# Point mutations in a minibinder against a Paenibacillaceae heme oxygenase

A lone histidine sits among the helices that form the binding site on the target, a biliverdin-producing heme oxygenase from Paenibacillaceae. An 85-residue helical minibinder was mutated against this site, and each variant was compared with its parent, the best design up to that point. All structures and outcomes were computed, and none was verified by experiment.

Target sequence: MKLHILERLKAESAPYHDQVESNPYAAGIMAGTLDLDAYTHYLELFYGFIAPLEEQAEASGALDASGYDLADRRKTPMLEQDLGHLGLSPEQIRALPRCSDLPDVSTPGKLLGCFYVIEGSTMGGQMITRQLSKTLAVSPEAGLRYFNAYGAQTRERWSAFRERLAEAGADESRSDEMTEAAISTFRLLQRWIDADLTAPR

Starting binder sequence: GIEELESRLRDLESDLRKLESMPKDDGYDEVARTNIRMAAATAELIEAPGNERLRRRLRRIVRRAIEAMPGRLEPHQEALLERLA

Predicted complex (target, then binder):
């Protein structure tokens, strides 16, 4: 029996999802031990991955056909706002290292699979916001915009995106594409974070 | 101290109630994973002797969160439950 695309995405991507979230920054947030410099660096890593990914999606001929509302869902400005609050100038932000090994967004299915990773991560942001607010001088308006991307609309925004995934993945060929892209995105994000953790400081 | 640990446990119980009111989709799974990671971090803090009451309370929270998750347990989630048993 074929799995529905939403069940498939959940089941097949789960091990890769768990691997990405096993990094020391995430562990530090949960333990209440991540200091402001480490938090800033974690946001720099997300900027270095998400900003070029969103630029590629914007330039992609597949964006309109994918039905992904990038204009209304863009996270790069949220990361820029947070980094600015944390002390980086616009020129320092532009100079941040960017990931060059990004997932492929050249088809509607691949694009949606990539953004499954980005959009799914918003569902845990409320707890992360609470944890960081207790130990750092940050708030959703000042340093935690990215982790509080949709605020009170988080469930509504996730539900709408899941509808789009279900529509796009009704075709089996596109369902394969979406699933492989989600896995690739988790793996490339993990590789990006791991490369940083092993870099000389 | 103990006041911080009790605050963490209250937050986890509140988050679990919110989770239980959500549709059980991959967004649910994301929130549940975050709750379990927080519980694991809290378990490290209450392993010291004298915290048995808090450890029992955390075990109930973890069991409830795991039971709310359909499908197979991840190995580290199962290990957390056994550690708190």
């Amino acid at each position: 029996m074929k799995l529905h695309i939403l069940e498939r995405l959940k089941a097949e991507s789960a091990p890769y999802h768990d691997q990405v979230e096993s990094n020391p920054y995430a562990a530090g947030i949960m333990a209440g031990t991540l200091d402001l410099d480490a938090y800033t660096h974690y946001l720099e890593l997300f900027y270095g991955f998400i900003a070029p990914l969103e630029e590629q999606a914007e330039a992609s001929g597949a964006l309109d056909a994918s039905g992904y509302d990038l204009a209304d869902r863009r996270k790069t400005p949220m990361l820029e706002q947070d980094l600015g609050h944390l002390g980086l100038s616009p020129e320092q932000i532009r100079a941040l290292p960017r990931c060059s090994d990004l997932p492929d967004v050249s088809t509607p299915g691949k694009l949606l699979g990539c953004f499954y990773v980005i959009e799914g991560s918003t569902m845990g942001g409320q707890m992360i916001t609470r944890q960081l607010s207790k130990t750092l001088a940050v708030s959703p308006e000042a340093g935690l915009r990215y982790f509080n991307a949709y605020g009170a609309q988080t469930r509504e925004r996730w539900s709408a995106f899941r509808e789009r995934l279900a529509e796009a993945g009704a075709d089996e060929s596109r369902s394969d594409e979406m699933t492989e892209a989600a896995i690739s995105t988790f793996r490339l994000l993990q590789r990006w974070i791991d490369a940083d953790l092993t870099a000389p400081r | 101290g103990i006041e911080e640990l009790e605050s963490r446990l209250r937050d986890l119980e509140s988050d679990l109630r919110k989770l239980e009111s959500m549709p059980k989709d991959d967004g649910y799974d994301e929130v549940a994973r975050t709750n379990i990671r927080m519980a694991a971090a809290t378990a490290e803090l209450i392993e010291a002797p004298g915290n048995e009451r808090l450890r029992r309370r955390l075990r109930r929270i973890v069991r409830r969160a795991i039971e709310a998750m359909p499908g197979r347990l991840e190995p580290h989630q199962e290990a957390l439950l056994e550690r708190l048993a």

## 1. E30W

Binder E30, in helix 2, hydrogen-bonded to target H17 and touched M123, but lay near the like charge of target E21. The E30W variant's predicted affinity was higher than the parent's. The indole packed against target H17, Y116, V117, G120, S121, M123, W158 and F186. It probably filled a largely nonpolar pocket while relieving the repulsion, and the mutation was carried forward.

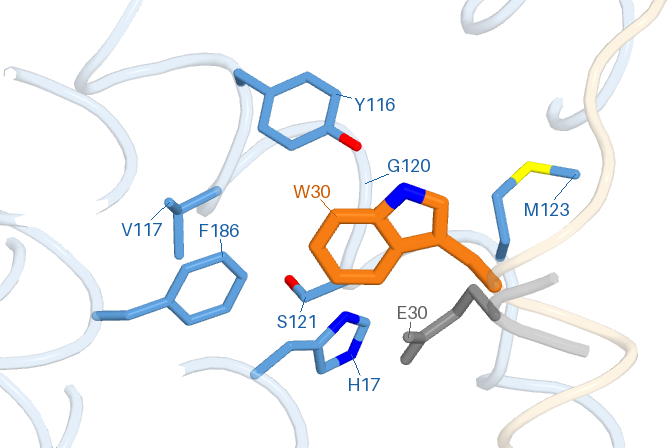
E30W, with the old side chain in gray, the new one in orange, and target residues including H17, Y116, M123 and F186 in blue. Only one of the repeated predictions is pictured each time, with dashes for its possible hydrogen bonds; the description keeps to bonds found in a majority of the models.

## 2. R8W

In helix 1, binder R8 hydrogen-bonded to the backbone of target M30 and A31. The R8W change was predicted to hurt binding and was dropped. Tryptophan rested against target A31 and K134, which apparently did not make up for the lost hydrogen bonds.

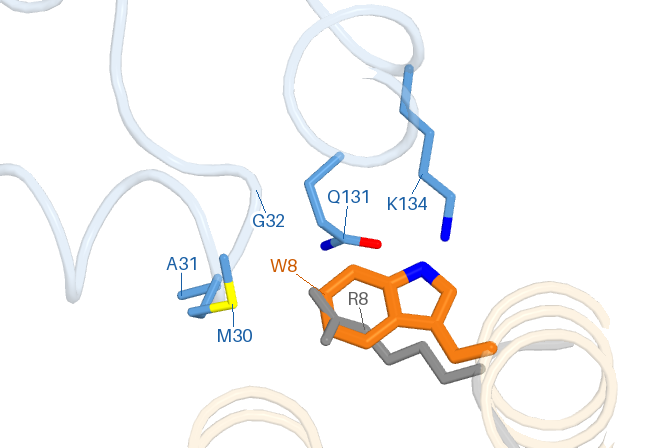
R8W beside target M30, A31, G32, Q131 and K134.

## 3. W30D

Aspartate replaced binder W30, which occupied the pocket lined by target H17, Y116, W158 and F186. In terms of predicted binding, W30D was a large step backward. The binder could no longer be placed reliably on the target, perhaps because a short, charged side chain left the pocket empty and was costly to bury. W30 was retained.

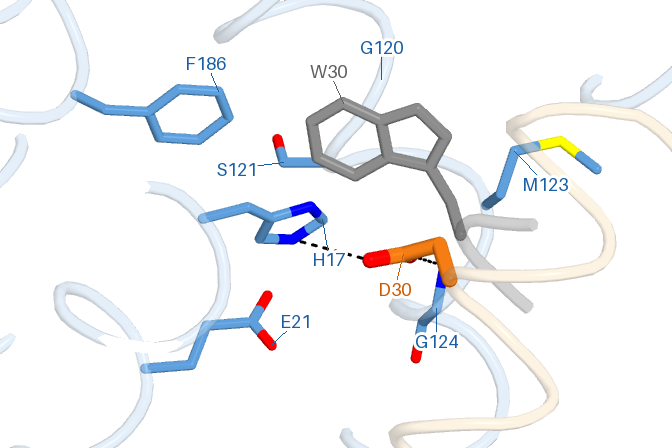
W30D with target residues including H17, E21, M123 and F186.

## 4. D29E

Binder D29, in helix 2, lay against target K10 and was lengthened to glutamate. The mutation seemed not to matter for modelled binding and was not kept. E29 touched the same lysine, suggesting that either acid could serve here.

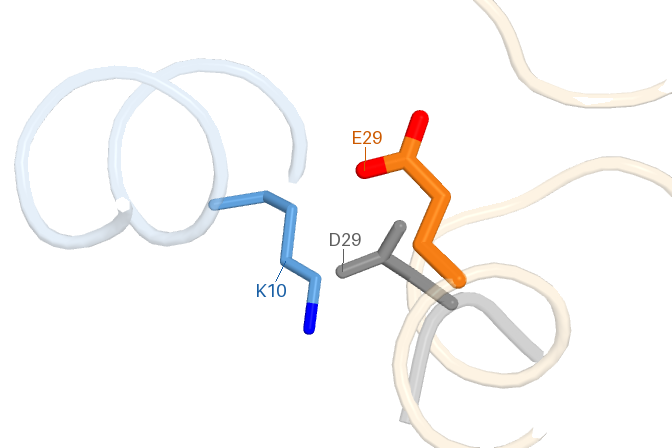
D29E next to target K10.

## 5. D25L

Binder D25, a loop residue joined to target R162 by a backbone hydrogen bond, became leucine. The resulting variant was predicted to bind as tightly as the parent, which stayed in place. L25 made no lasting target contact. Near target D18, binder H76 gained a contact, while binder R33 lost its salt bridge and E74 its like-charge approach. These shifts may have offset one another.

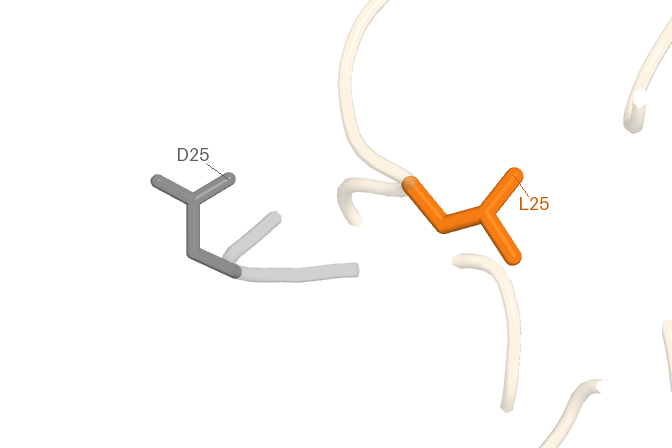
D25L, with the old binder laid onto the new pose and no target residue near enough to draw.

## 6. R37D

In helix 2, binder R37 packed against target E21 and formed a salt bridge with it. The R37D variant's computed affinity was lower than the parent's, and it was discarded. Aspartate placed a negative charge near the same glutamate, probably turning attraction into repulsion.

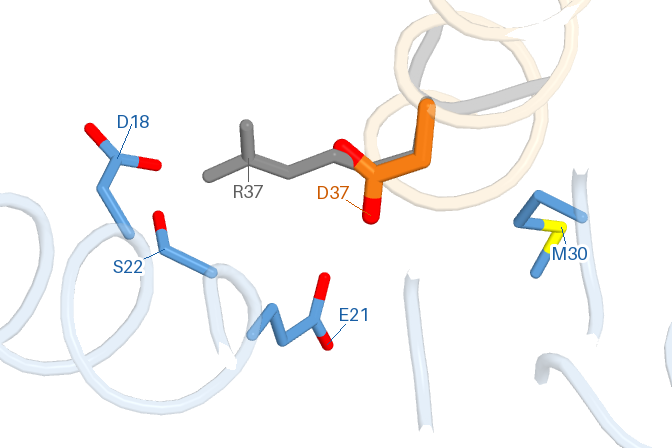
R37D with target D18, E21, S22 and M30.

## 7. T34V

Binder T34, in helix 2, rested on target M127 and was exchanged for the similarly shaped valine. The change was predicted to hurt binding severely, so threonine stayed. No reliable binding arrangement emerged. The threonine hydroxyl may have mattered, although the parent's contacts did not reveal why.

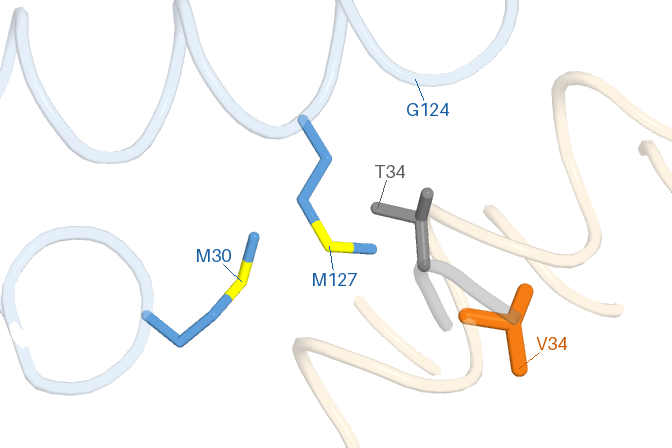
T34V laid onto the parent's pose, with target M30, G124 and M127.

## 8. W30H

Histidine replaced binder W30, whose indole spanned the pocket from target H17 to F186. For predicted binding, W30H was a step backward, and it was not adopted. The smaller ring still reached target H17, G120, M123 and W158 but lost Y116, V117, S121 and F186, and the contacts of binder D26 and R33 also shifted. Together with the glutamate and aspartate results, this suggested that the pocket rewarded a large, mostly nonpolar ring.

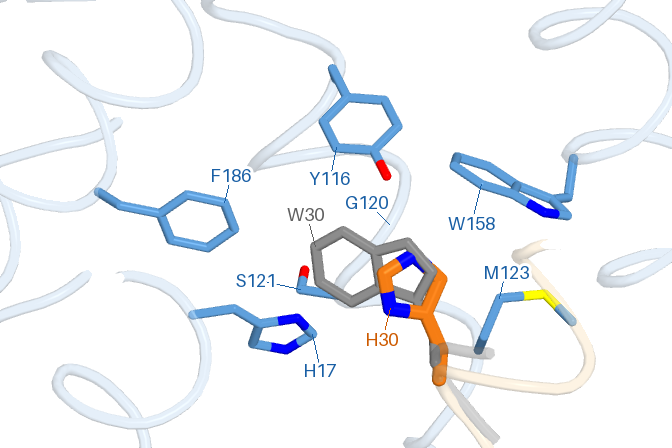
W30H among target residues including H17, Y116, M123, W158 and F186.

## 9. M38F

Binder M38, in helix 2, lay against target M30, M127 and Q131. Mutation to phenylalanine seemed to help modelled binding and was carried forward. F38 touched the same three residues, and binder D26 gained a contact with target K10. The rigid ring may have fitted between the target methionines better than the flexible chain had.

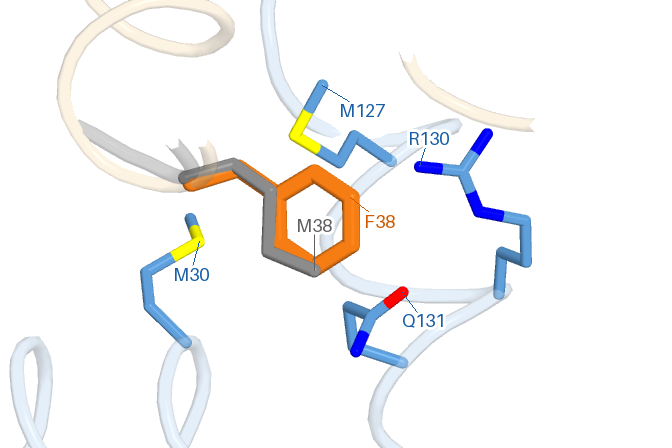
M38F with target M30, M127, R130 and Q131.

## 10. R63E

Binder R63, in helix 3, had no persistent contact with the target and was changed to glutamate. The result was predicted to be a tighter binder and became the parent. E63 likewise stayed clear of the target. Elsewhere, binder K18 gained a backbone hydrogen bond to target R155, while binder D15 and D26 lost their packing against target M127 and K10, respectively. These contacts did not clearly explain the gain.

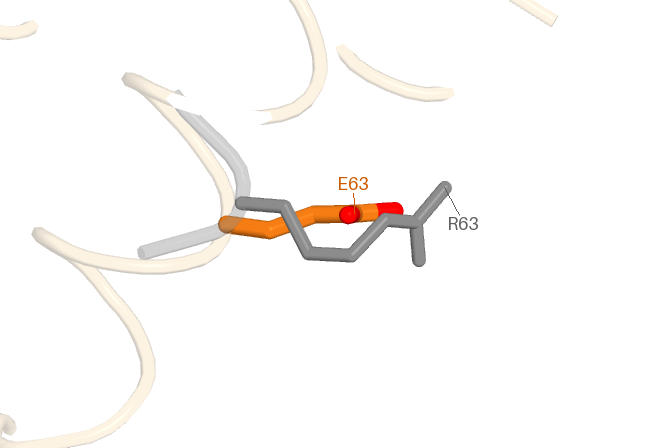
R63E, with no target residue close enough to be shown.

## 11. F38Y

Binder F38, which touched target M30, M127 and Q131, was given a hydroxyl group. The F38Y variant's predicted affinity was about the same as the parent's, and phenylalanine was retained. Tyrosine preserved the packing and added hydrogen bonds to target Q131 and K134, while the bond from binder K18 to target R155 disappeared. The new bonds may only have repaid the cost of taking polar groups out of water.

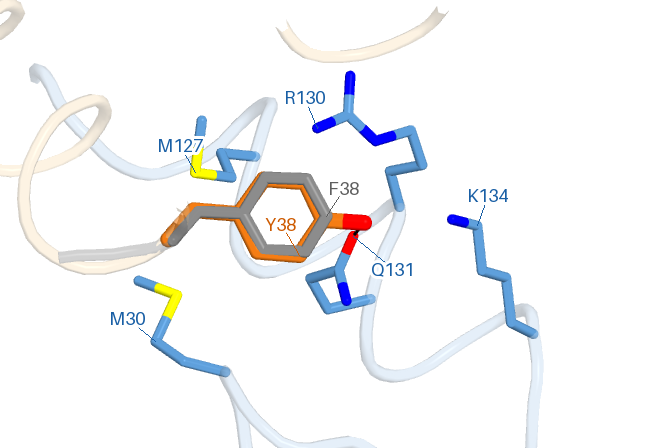
F38Y with target M30, M127, R130, Q131 and K134.

## 12. A40V

Binder A40, in helix 2, made no regular contact with the target. The A40V change hurt computed binding and was rejected. Valine did not engage the target either, but binder D26 traded packing against target L6 and R162 for K10. Binder H76 lost a hydrogen bond to target D18, and binder D15 regained target M127. A bulkier, β-branched residue may have disturbed helix 2 or its seating within the binder.

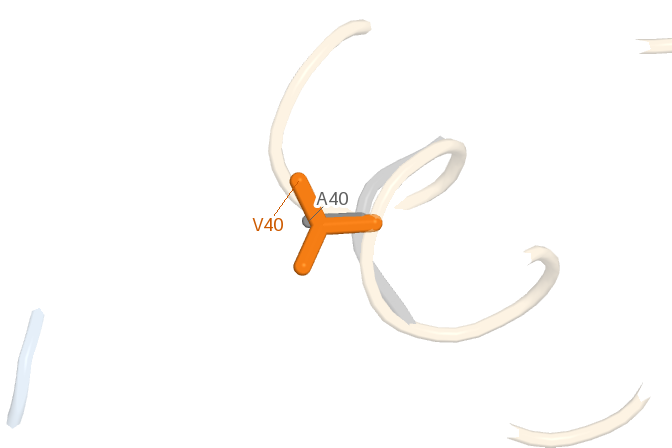
A40V, with no target residue within drawing distance.

## 13. N35M, R37M and L45K

Three mutations were made together in binder helix 2. N35 had touched target M127, R37 had formed salt bridges with target D18 and E21 and a hydrogen bond to the D18 backbone, and L45 had no stable target partner. In terms of predicted binding, the combination was an improvement, and all three were carried forward.

Binder M35 packed against target M127, M37 against target E21 and M30, and K45 against target A31, whose backbone it also hydrogen-bonded. Binder D15 and F38 gained contacts with target M127 and I128, respectively. Broader nonpolar packing and the new hydrogen bond may have outweighed the lost salt bridges, but no single mutation could be credited.

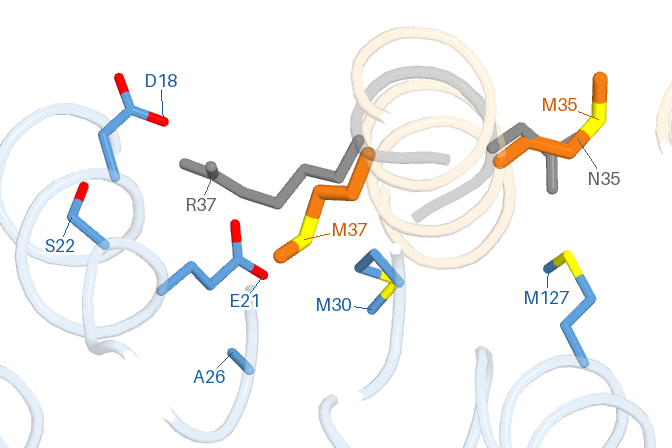
R37M and N35M with target D18, E21, S22, A26, M30 and M127.

## 14. S21E

Binder S21, in helix 1, only grazed target R155. Mutation to glutamate seemed not to matter for predicted binding and was not kept. The new side chain remained at the margin of that arginine, apparently too poorly placed to form a salt bridge.

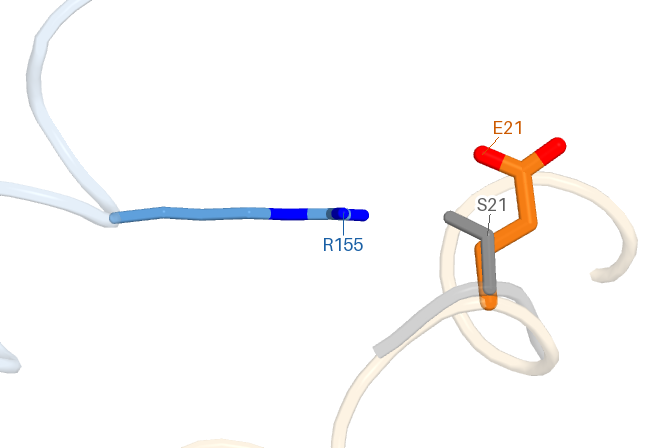
S21E near target R155.

## 15. R17E

Binder R17, in helix 1, had no sustained target contact, and its charge was reversed with glutamate. The resulting variant was expected to bind about as tightly as the parent, which was retained. E17 also found no partner on the target, a likely reason for the neutral result.

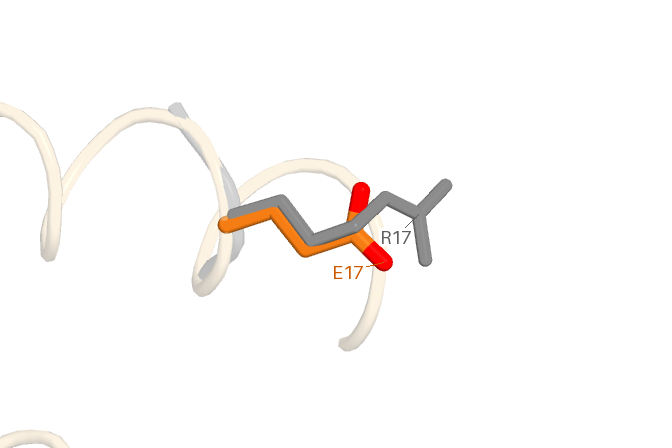
R17E, with no target residue near enough to appear.

## The best design and the preferences of the site

The best design carried E30W, N35M, R37M, M38F, L45K and R63E. It was predicted to bind far better than the starting design, and its interface was modelled with confidence.

Final binder sequence: GIEELESRLRDLESDLRKLESMPKDDGYDWVARTMIMFAAATAEKIEAPGNERLRRRLRRIVERAIEAMPGRLEPHQEALLERLA

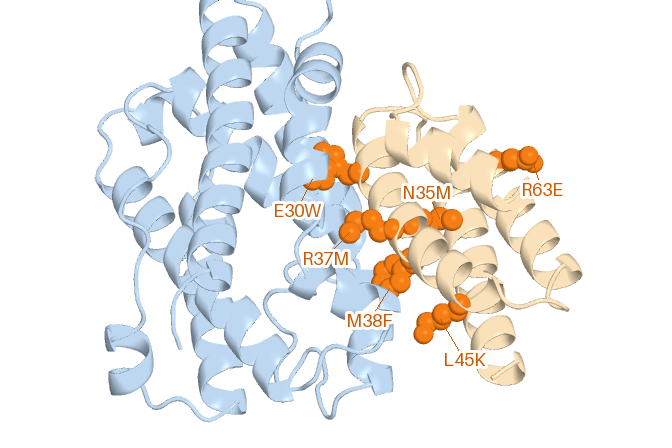
The whole final complex, with the target in pale blue, the binder in pale orange, and side chains that differ from the start as orange spheres.

The predictions favored an interface carried by binder helix 2, with tryptophan at position 30 filling the pocket beside target H17. They also favored threonine at 34, alanine at 40, and phenylalanine or tyrosine at 38 against target M30 and M127. Methionines at 35 and 37 with lysine at 45 were favored as a set, and glutamate at 63 for unclear reasons. Polar contacts bordered this core: binder R8 bonded to the target backbone, while binder D11, D15, D25, D26 and D29 formed salt bridges with the target's basic residues K10, R130, K134 and R162.

The predictions disfavored smaller or acidic residues at binder position 30, valine at 34 or 40, tryptophan at 8, and aspartate at 37 facing target E21.